The target is a DUF1579 domain-containing protein from unclassified Acidobacteriota.

Target sequence: MFSVQSLVILAIFWGQFPASGAAEARAHSWFGTWKLNPAKSTANPDSQVKRTTVKIEPWGEGLKVVYDMVGVRGGVTHMEWTGKFDGMDYPVQGVDFVLTHAYRRTGDRSYEITVKVDGSLAATASVVISPDGRTLTSVTTERNPQGRTLQTTSVYEKQ

Starting binder sequence: MAKITIIEDSNGDYFVYNPALPSFLPKNFKGLKSKETLKKIVRFLKRFADKFGDYEVVVEKKED

Modelled complex:
């Protein structure tokens, strides 16, 4: 199955994109506006949130993540995070305490978020974009007050 | 009705539990040794709850 055409294609591919990692990150499937789909997500019967939107966009050498929520009584909440896929802690704006997220790539369509409150580990989230690019699934792992592991699945649809 | 639960354990450490929070915020804030950080978290959670619906704050002590 080896042809001269196949070898030429491989050589052109390698030679043409030697340092595309940063460009690949900016063009990646997680960029976009994502709306929470409660029906596909872990049920939260105590929730008073009518709508959740997450916007992910390129920002310098990294990304900006904007969280917007609308409550059932019409209240709104806005939070922002700007950082890089470098495993470093960056602050979340829009809260009254020290909240940081650290982003690390885990695959071509996946990454992990480490969440810290006042520098202490609070949760981790595993994020995967579907192959068709239309669904973002976040699985958050944390412990409940009894010390048991709690996992919450949040499914977002691309707008 | 959602609850914001503050739990003080036998070591004097604090947990703040709010199961109603959205998925991108932790539902548990544990190991808080600073009362100032606890106050900031509780203030945020109450302000968040006031915007969205009915909440109550419950303070509990973990006996064992």
């Amino acid at each position: 199955m080896f042809s001269v055409q196949s070898l030429v294609i491989l050589a052109i591919f390698w030679g043409q994109f030697p340092a595309s990692g940063a460009a690949e990150a900016r063009a990646h499937s997680w960029f976009g506006t994502w709306k929470l789909n409660p029906a596909k997500s872990t049920a939260n019967p105590d929730s008073q949130v009518k709508r959740t939107t997450v916007k992910i966009e390129p920002w310098g050498e990294g990304l900006k993540v904007v969280y917007d929520m609308v409550g059932v009584r019409g209240g709104v909440t806005h939070m922002e995070w700007t950082g890089k896929f470098d495993g470093m802690d960056y602050p979340v704006q829009g809260v009254d305490f020290v909240l940081t997220h650290a982003y690390r790539r885990t695959g071509d369509r996946s990454y992990e978020i480490t969440v810290k409150v006042d520098g202490s580990l609070a949760a981790t989230a595993s994020v995967v974009i579907s192959p068709d690019g239309r669904t973002l699934t976040s699985v958050t792992t944390e412990r409940n007050p009894q010390g048991r592991t709690l996992q919450t699945t949040s499914v977002y649809e691309k707008q | 009705m959602a609850k914001i639960t503050i739990i003080e354990d036998s070591n004097g450490d604090y947990f703040v539990y709010n199961p109603a929070l959205p998925s991108f915020l932790p539902k548990n804030f544990k190991g808080l040794k600073s009362k100032e950080t606890l106050k900031k978290i509780v203030r945020f959670l109450k302000r968040f709850a006031d915007k969205f619906g009915d909440y109550e704050v419950v303070v509990e002590k973990k006996e064992d």

Everything said here about structure and binding comes from computed predictions, not from measurements.

The first candidate edits the binder with Ala20Arg, Asn28Met, Arg47Tyr and Gly53Trp. Ala20 rests on the target's Asp46, Asn28 hydrogen-bonds to its Glu142 and Arg143, Arg47 forms a salt bridge with its Asp96, and Gly53 makes little contact. The predicted call is reduced binding. No reliable pose emerges, so no edit can be singled out, and the starting design stays.

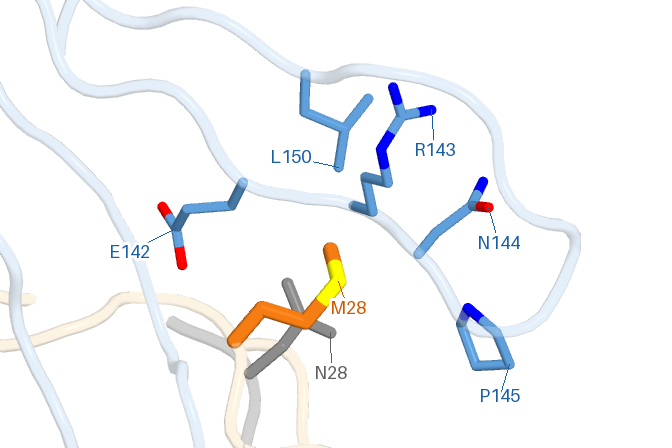
Asn28Met near the target's Glu142, Arg143 and Asn144, with the old side chain gray, the new one orange and target residues blue. Here and below, any dashes link polar atoms that lie close in one sampled model; a bond that most other predictions lack is treated as absent in the text.

Ile41Val shortens a helix residue lying against the target's Phe97. With it in place, the target is predicted to be engaged about as well as before. Valine still reaches Phe97, so the missing methyl group probably matters little. The edit is not kept.

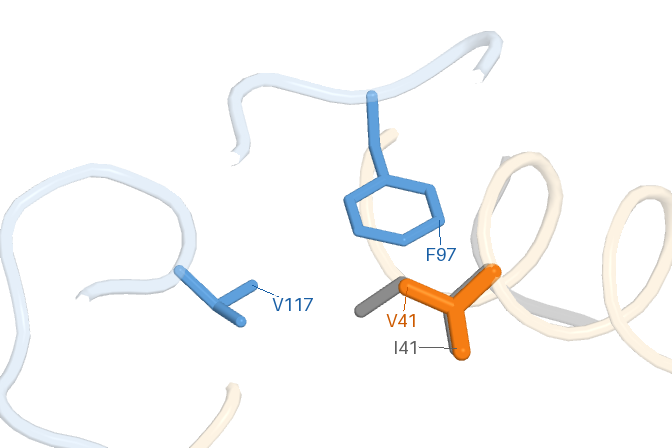
Ile41Val beside the target's Phe97 and Val117.

Next come Phe44Trp, Gly53Ala, Asp54Leu and Tyr55Phe. Phe44 covers the target's Val95, Asp96 and Phe97, Asp54 pairs with its Arg73, Tyr55 meets its Gln48, and Gly53 grazes those last two. In the model, the binder holds the target about as firmly. Tryptophan keeps the old contacts and adds a hydrogen bond to the backbone of target Gly94, while Leu54 gives up the salt bridge and replaces residue 55 against Gln48. Gains and losses may cancel, and nothing carries forward.

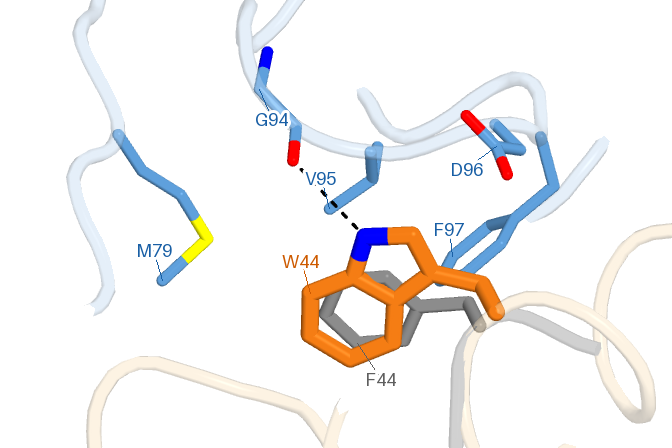
Phe44Trp with the target's Gly94, Val95, Asp96 and Phe97.

Phe52Gln changes a loop residue whose ring lies across the target's Gln48, Val49 and Met69 through Gly71. The prediction is enhanced binding. Glutamine still touches Val49 and Gly71, and hydrogen-bonds to target Thr77 and the Gly71 backbone. New backbone bonds also join binder residues 52 and 51 to target Val72 and Gly75. An amide both donates and accepts hydrogen bonds, which plausibly suits these exposed polar groups better than a ring does. This becomes the best design so far.

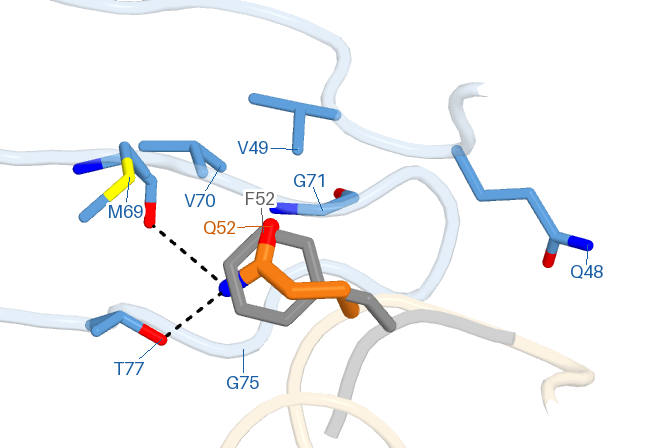
Phe52Gln among the target's Val49, Met69, Gly71 and Thr77.

Arg47Asp reverses the charge of the helix residue paired with the target's Asp96. The modelled target is engaged less well than by the best design so far. Aspartate finds no lasting partner, and the likely cost is a lost salt bridge, perhaps with repulsion between the two acids. Arg47 stays.

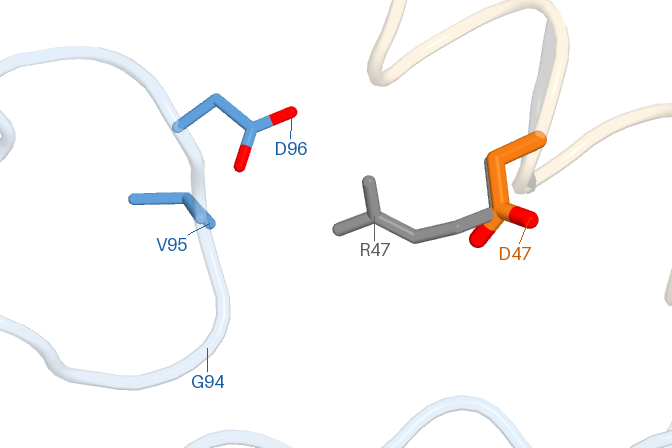
Arg47Asp near the target's Gly94, Val95 and Asp96.

Gln52Glu replaces the amide bonded to the target's Gly71 and Thr77 with an acid of similar shape. The binder is predicted to hold the target much less firmly. Glu52 makes no stable contact, and farther away the binder's Lys27 loses a salt bridge to target Glu142. A carboxylate cannot donate a hydrogen bond to a backbone carbonyl and is costly to strip of water, which may explain the drop. Glutamine is retained.

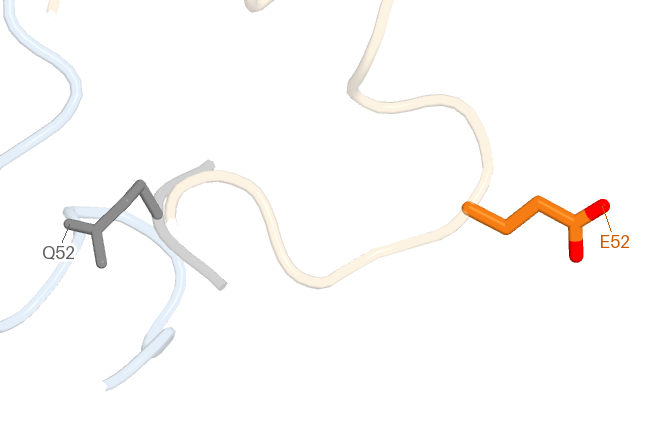
Gln52Glu with the old binder superimposed on the new pose, and no target residue near enough to draw.

Asp9Val and Ala20Leu alter two marginal positions: Asp9 brushes the target's Pro145, and Ala20 its Asn44, Ser47 and Val49. The computed call is weaker binding. Val9 loses touch and Leu20 remains peripheral, so neither greasy side chain gains a real contact. The Lys27 salt bridge to target Glu142 also disappears, though the contacts do not show why. Both edits are dropped.

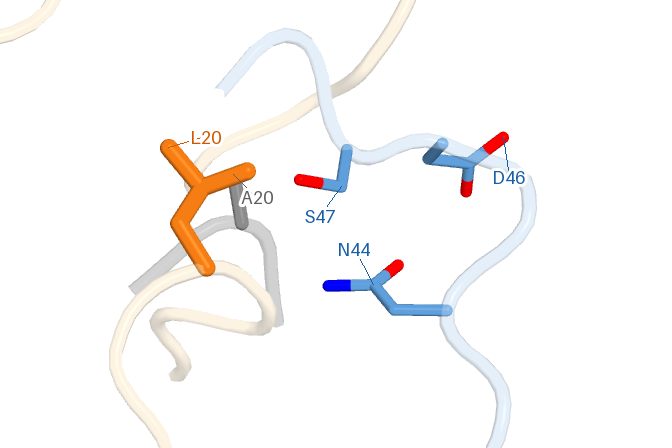
Ala20Leu beside the target's Asn44, Asp46 and Ser47.

The next candidate combines Asp9Glu, Phe15Leu, Leu25Ala and Arg47Gln. Asp9 skims the target's Pro145, Phe15 lies on its Asn144 and Pro145, Leu25 meets its Met79, and Arg47 pairs with its Asp96. With these in place, predicted engagement falls below that of the best design so far. The pose shifts, Leu15 keeps only Pro145, residues 9 and 25 lose contact, and the salt bridge is gone. Any of these losses could contribute, and the set is discarded.

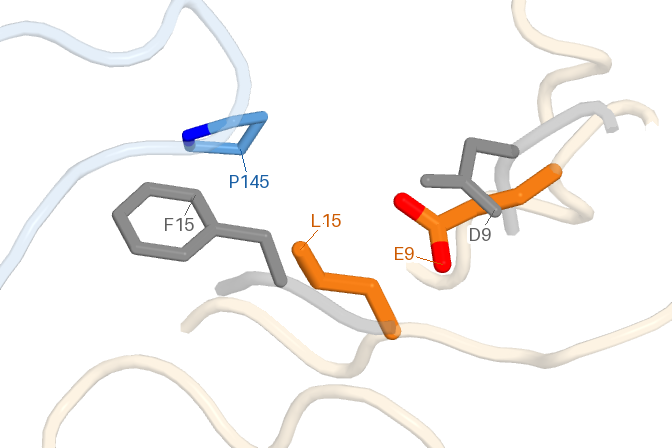
Phe15Leu and Asp9Glu near the target's Pro145, with the old binder overlaid on the new pose.

Now consider Lys40Tyr, Phe44Tyr, Asp50Gln and Asp54Tyr. Lys40 and Phe44 both touch the target's Phe97, Asp50 is just within reach of its Arg73, and Asp54 bonds to both Arg73 and Gln48. The modelled hold is about as firm as before. Tyr40 and Tyr44 preserve the Phe97 contact, and Tyr54 stays with Gln48 but forfeits the salt bridge. That bridge again looks dispensable, and position 44 seems to tolerate other aromatics. None of the edits is adopted.

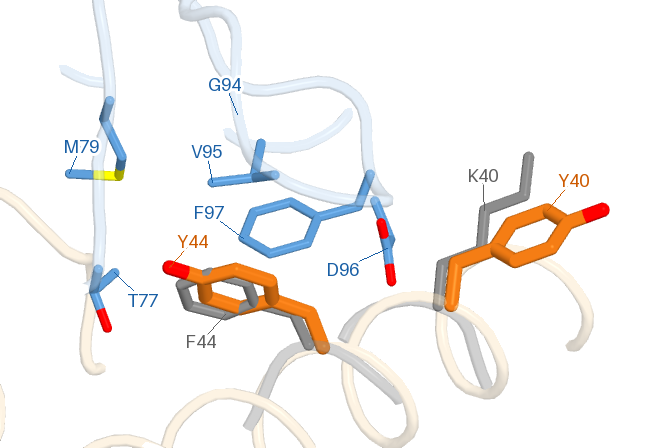
Phe44Tyr and Lys40Tyr by the target's Val95, Asp96 and Phe97.

Phe44Leu removes the ring that sits against the target's Val95 and Phe97. The prediction is greatly reduced binding. Leucine still touches both, and target Met79 too, but the binder's Arg47 loses its salt bridge to target Asp96. Since tryptophan and tyrosine appear tolerated, a broad, flat ring may be what seats this helix. Phe44 stays.

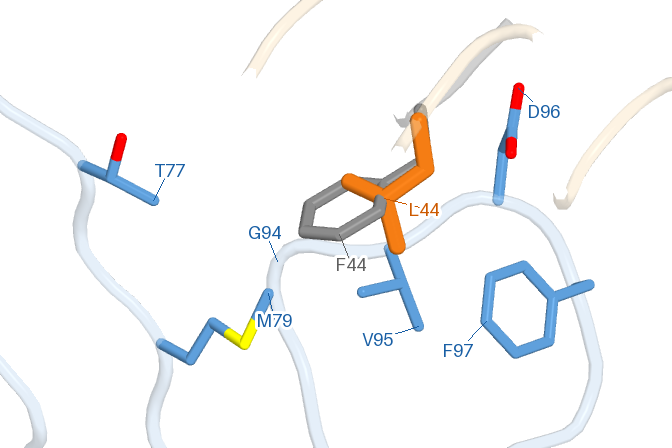
Phe44Leu among the target's Met79, Val95, Asp96 and Phe97.

Lys30Pro and Asp54Gly remove two loop charges. Lys30 only grazes the target's Ser120, while Asp54 bonds to its Gln48 and Arg73. The target is predicted to be engaged better than by the best design so far. Pro30 lies lightly by target Leu121 and Ala122, Gly54 nearly leaves the interface, and binder Ile7 gains target Pro145 as Phe15 loses it. Proline may stiffen its loop and glycine may ease a turn, but the contacts offer no clear explanation and the credit cannot be divided. Both edits carry forward.

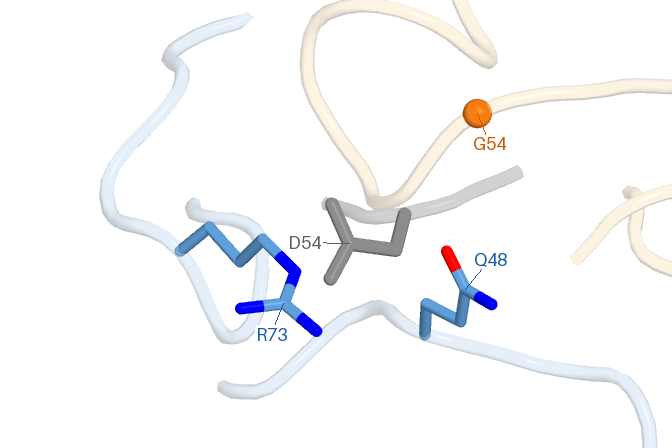
Asp54Gly near the target's Gln48 and Arg73.

Ala20Asp, Leu32Gln, Arg47Pro and Lys51Ser follow. Ala20 touches the target's Asp46, Leu32 has no regular partner, Arg47 pairs with target Asp96, and Lys51 bonds to the backbone of target Gly75 and Val76. The computed hold is far less firm. The salt bridge and those backbone bonds vanish, and the binder's Asn28 loses contacts along target Arg143 to Pro145. Proline may disturb the helix, and Asp20 brings an acid near another acid, but neither effect is isolated. All four are dropped.

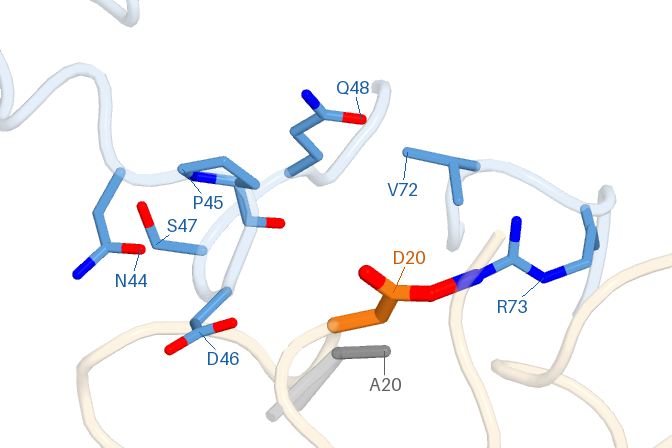
Ala20Asp near the target's Asp46, Ser47 and Gln48.

Another candidate carries Asn18Asp, Leu32Val, Thr37Ser and Phe48Thr. Asn18 and Leu32 have no consistent target contact, Thr37 hydrogen-bonds to the target's Asp118, and Phe48 lies on its Val49, Met69 and Thr77. The predicted call is enhanced binding. Ser37 keeps the hydrogen bond, Thr48 makes only faint contact, and residues 18 and 32 remain off the interface. Binder Phe15 regains target Asn144 and Pro145, and binder Ser23 switches from target Ser154 to Tyr156. Less bulk may let the binder settle differently, though no single edit can claim the gain. This is now the best design so far.

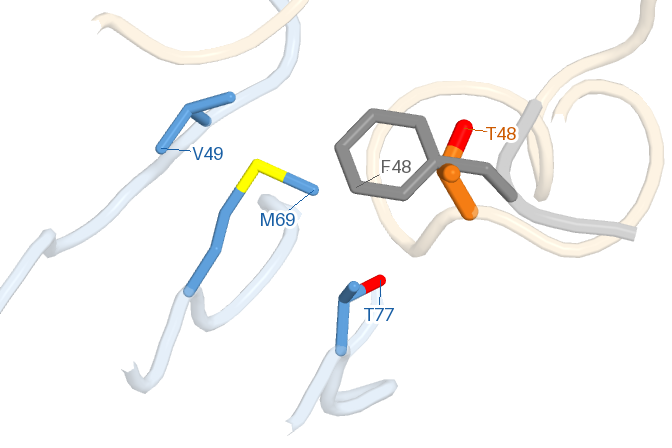
Phe48Thr beside the target's Val49, Met69 and Thr77.

Ile7Glu, Pro26Ile, Ser37Asn and Arg47Tyr all change interface residues. On the target, Ile7 meets Pro145, Pro26 meets Val115 and Ala122, Ser37 bonds to Asp118, and Arg47 pairs with Asp96. With these edits, predicted engagement is far poorer. The model finds no trustworthy pose, so the cause is unresolved, although losing Arg47 fits the earlier pattern. The edits are not kept.

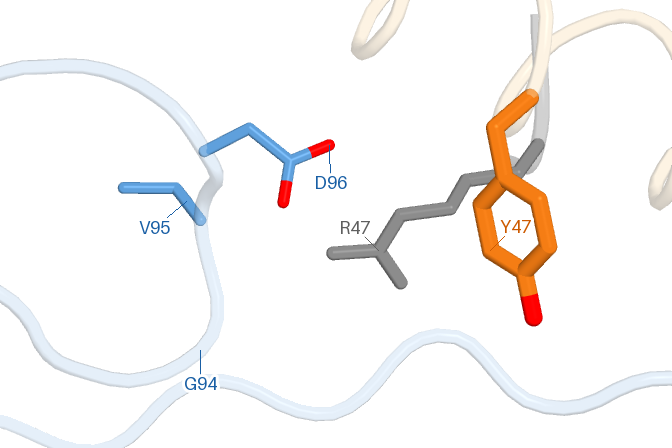
Arg47Tyr near the target's Gly94, Val95 and Asp96, with the variant superimposed on the earlier design's pose.

Leu25Phe enlarges a loop residue resting on the target's Met79, and Lys62Glu reverses a charge just within reach of its Pro145. The binder is expected to hold the target much less firmly. Phe25 adds a contact with target Leu99 and Glu62 touches nothing consistently, while binder Phe24 and Arg43 lose contacts with target Asp68 and Asp96, respectively. The ring may crowd its site, but the charge reversal could also be responsible. Neither edit is kept.

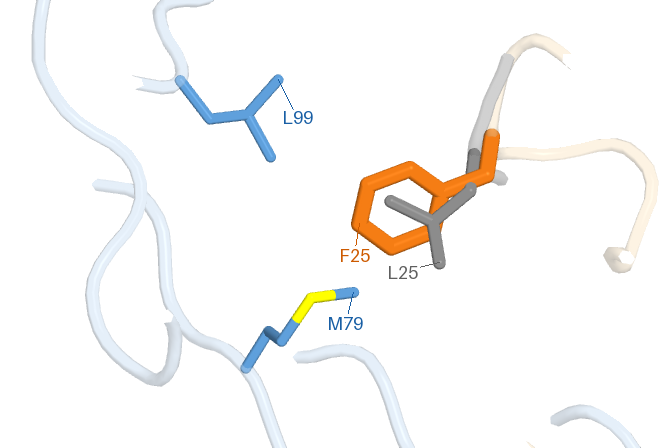
Leu25Phe with the target's Met79 and Leu99.

Phe29Leu, Lys40Thr, Phe44Leu and Gln52Arg come together next. Phe29, Lys40 and Phe44 all touch the target's Phe97, while Gln52 by now only brushes its Arg73. The prediction is sharply reduced binding. No dependable pose is found. Phe44Leu was already costly alone, and shrinking two more neighbors of Phe97 may compound the loss. The set is discarded.

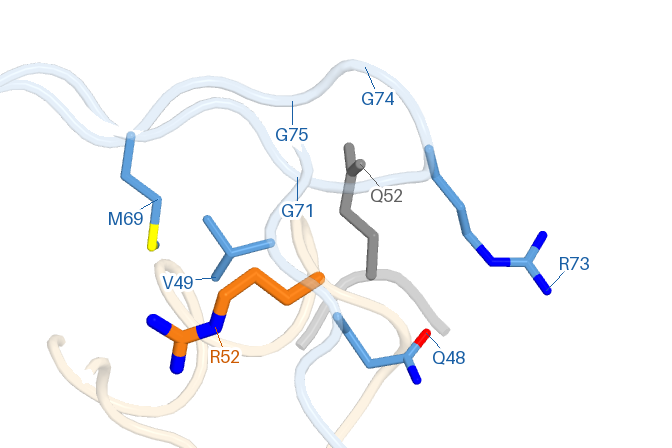
Gln52Arg near the target's Gly71, Arg73 and Gly75, with the variant overlaid on the earlier design's pose.

The best design overall carries Asn18Asp, Lys30Pro, Leu32Val, Thr37Ser, Phe48Thr, Phe52Gln and Asp54Gly. It is predicted to bind far better than the start, with a confidently modelled interface.

Final binder sequence: MAKITIIEDSNGDYFVYDPALPSFLPKNFPGVKSKESLKKIVRFLKRTADKQGGYEVVVEKKED

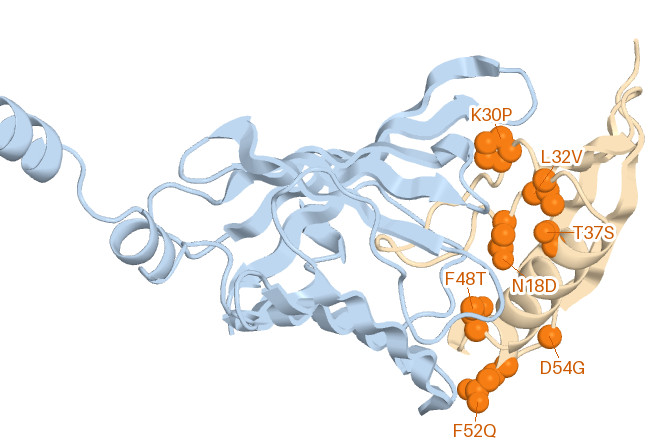
The whole final complex, with the target pale blue, the binder pale orange and side chains that differ from the start as orange spheres.

For this target, the predictions favor hydrophobic cover of Phe97 by binder residues 29, 41 and 44, with an aromatic ring at 44 and either isoleucine or valine at 41. They favor arginine at 47 against target Asp96, which binder Arg43 also pairs with in the final model. Binder Phe24, Leu25 and Pro26 cover the target's Tyr67, Met69, Met79 and Val115, and binder Ile7, Phe15 and Tyr17 surround its Pro145. A hydroxyl at 37 bonds to target Asp118, and Asn28 to target Glu142. These contacts are worth preserving, though none was tested alone.

At position 52 the predictions prefer a neutral amide, even though its hydrogen bonds fade in later models, while the ring at 48 and the salt bridge from 54 appear expendable. They disfavor an acid at 47 or 52 and leucine at 44. Less certainly, since other edits came along each time, they also disfavor enlarging Ala20 or resizing Leu25.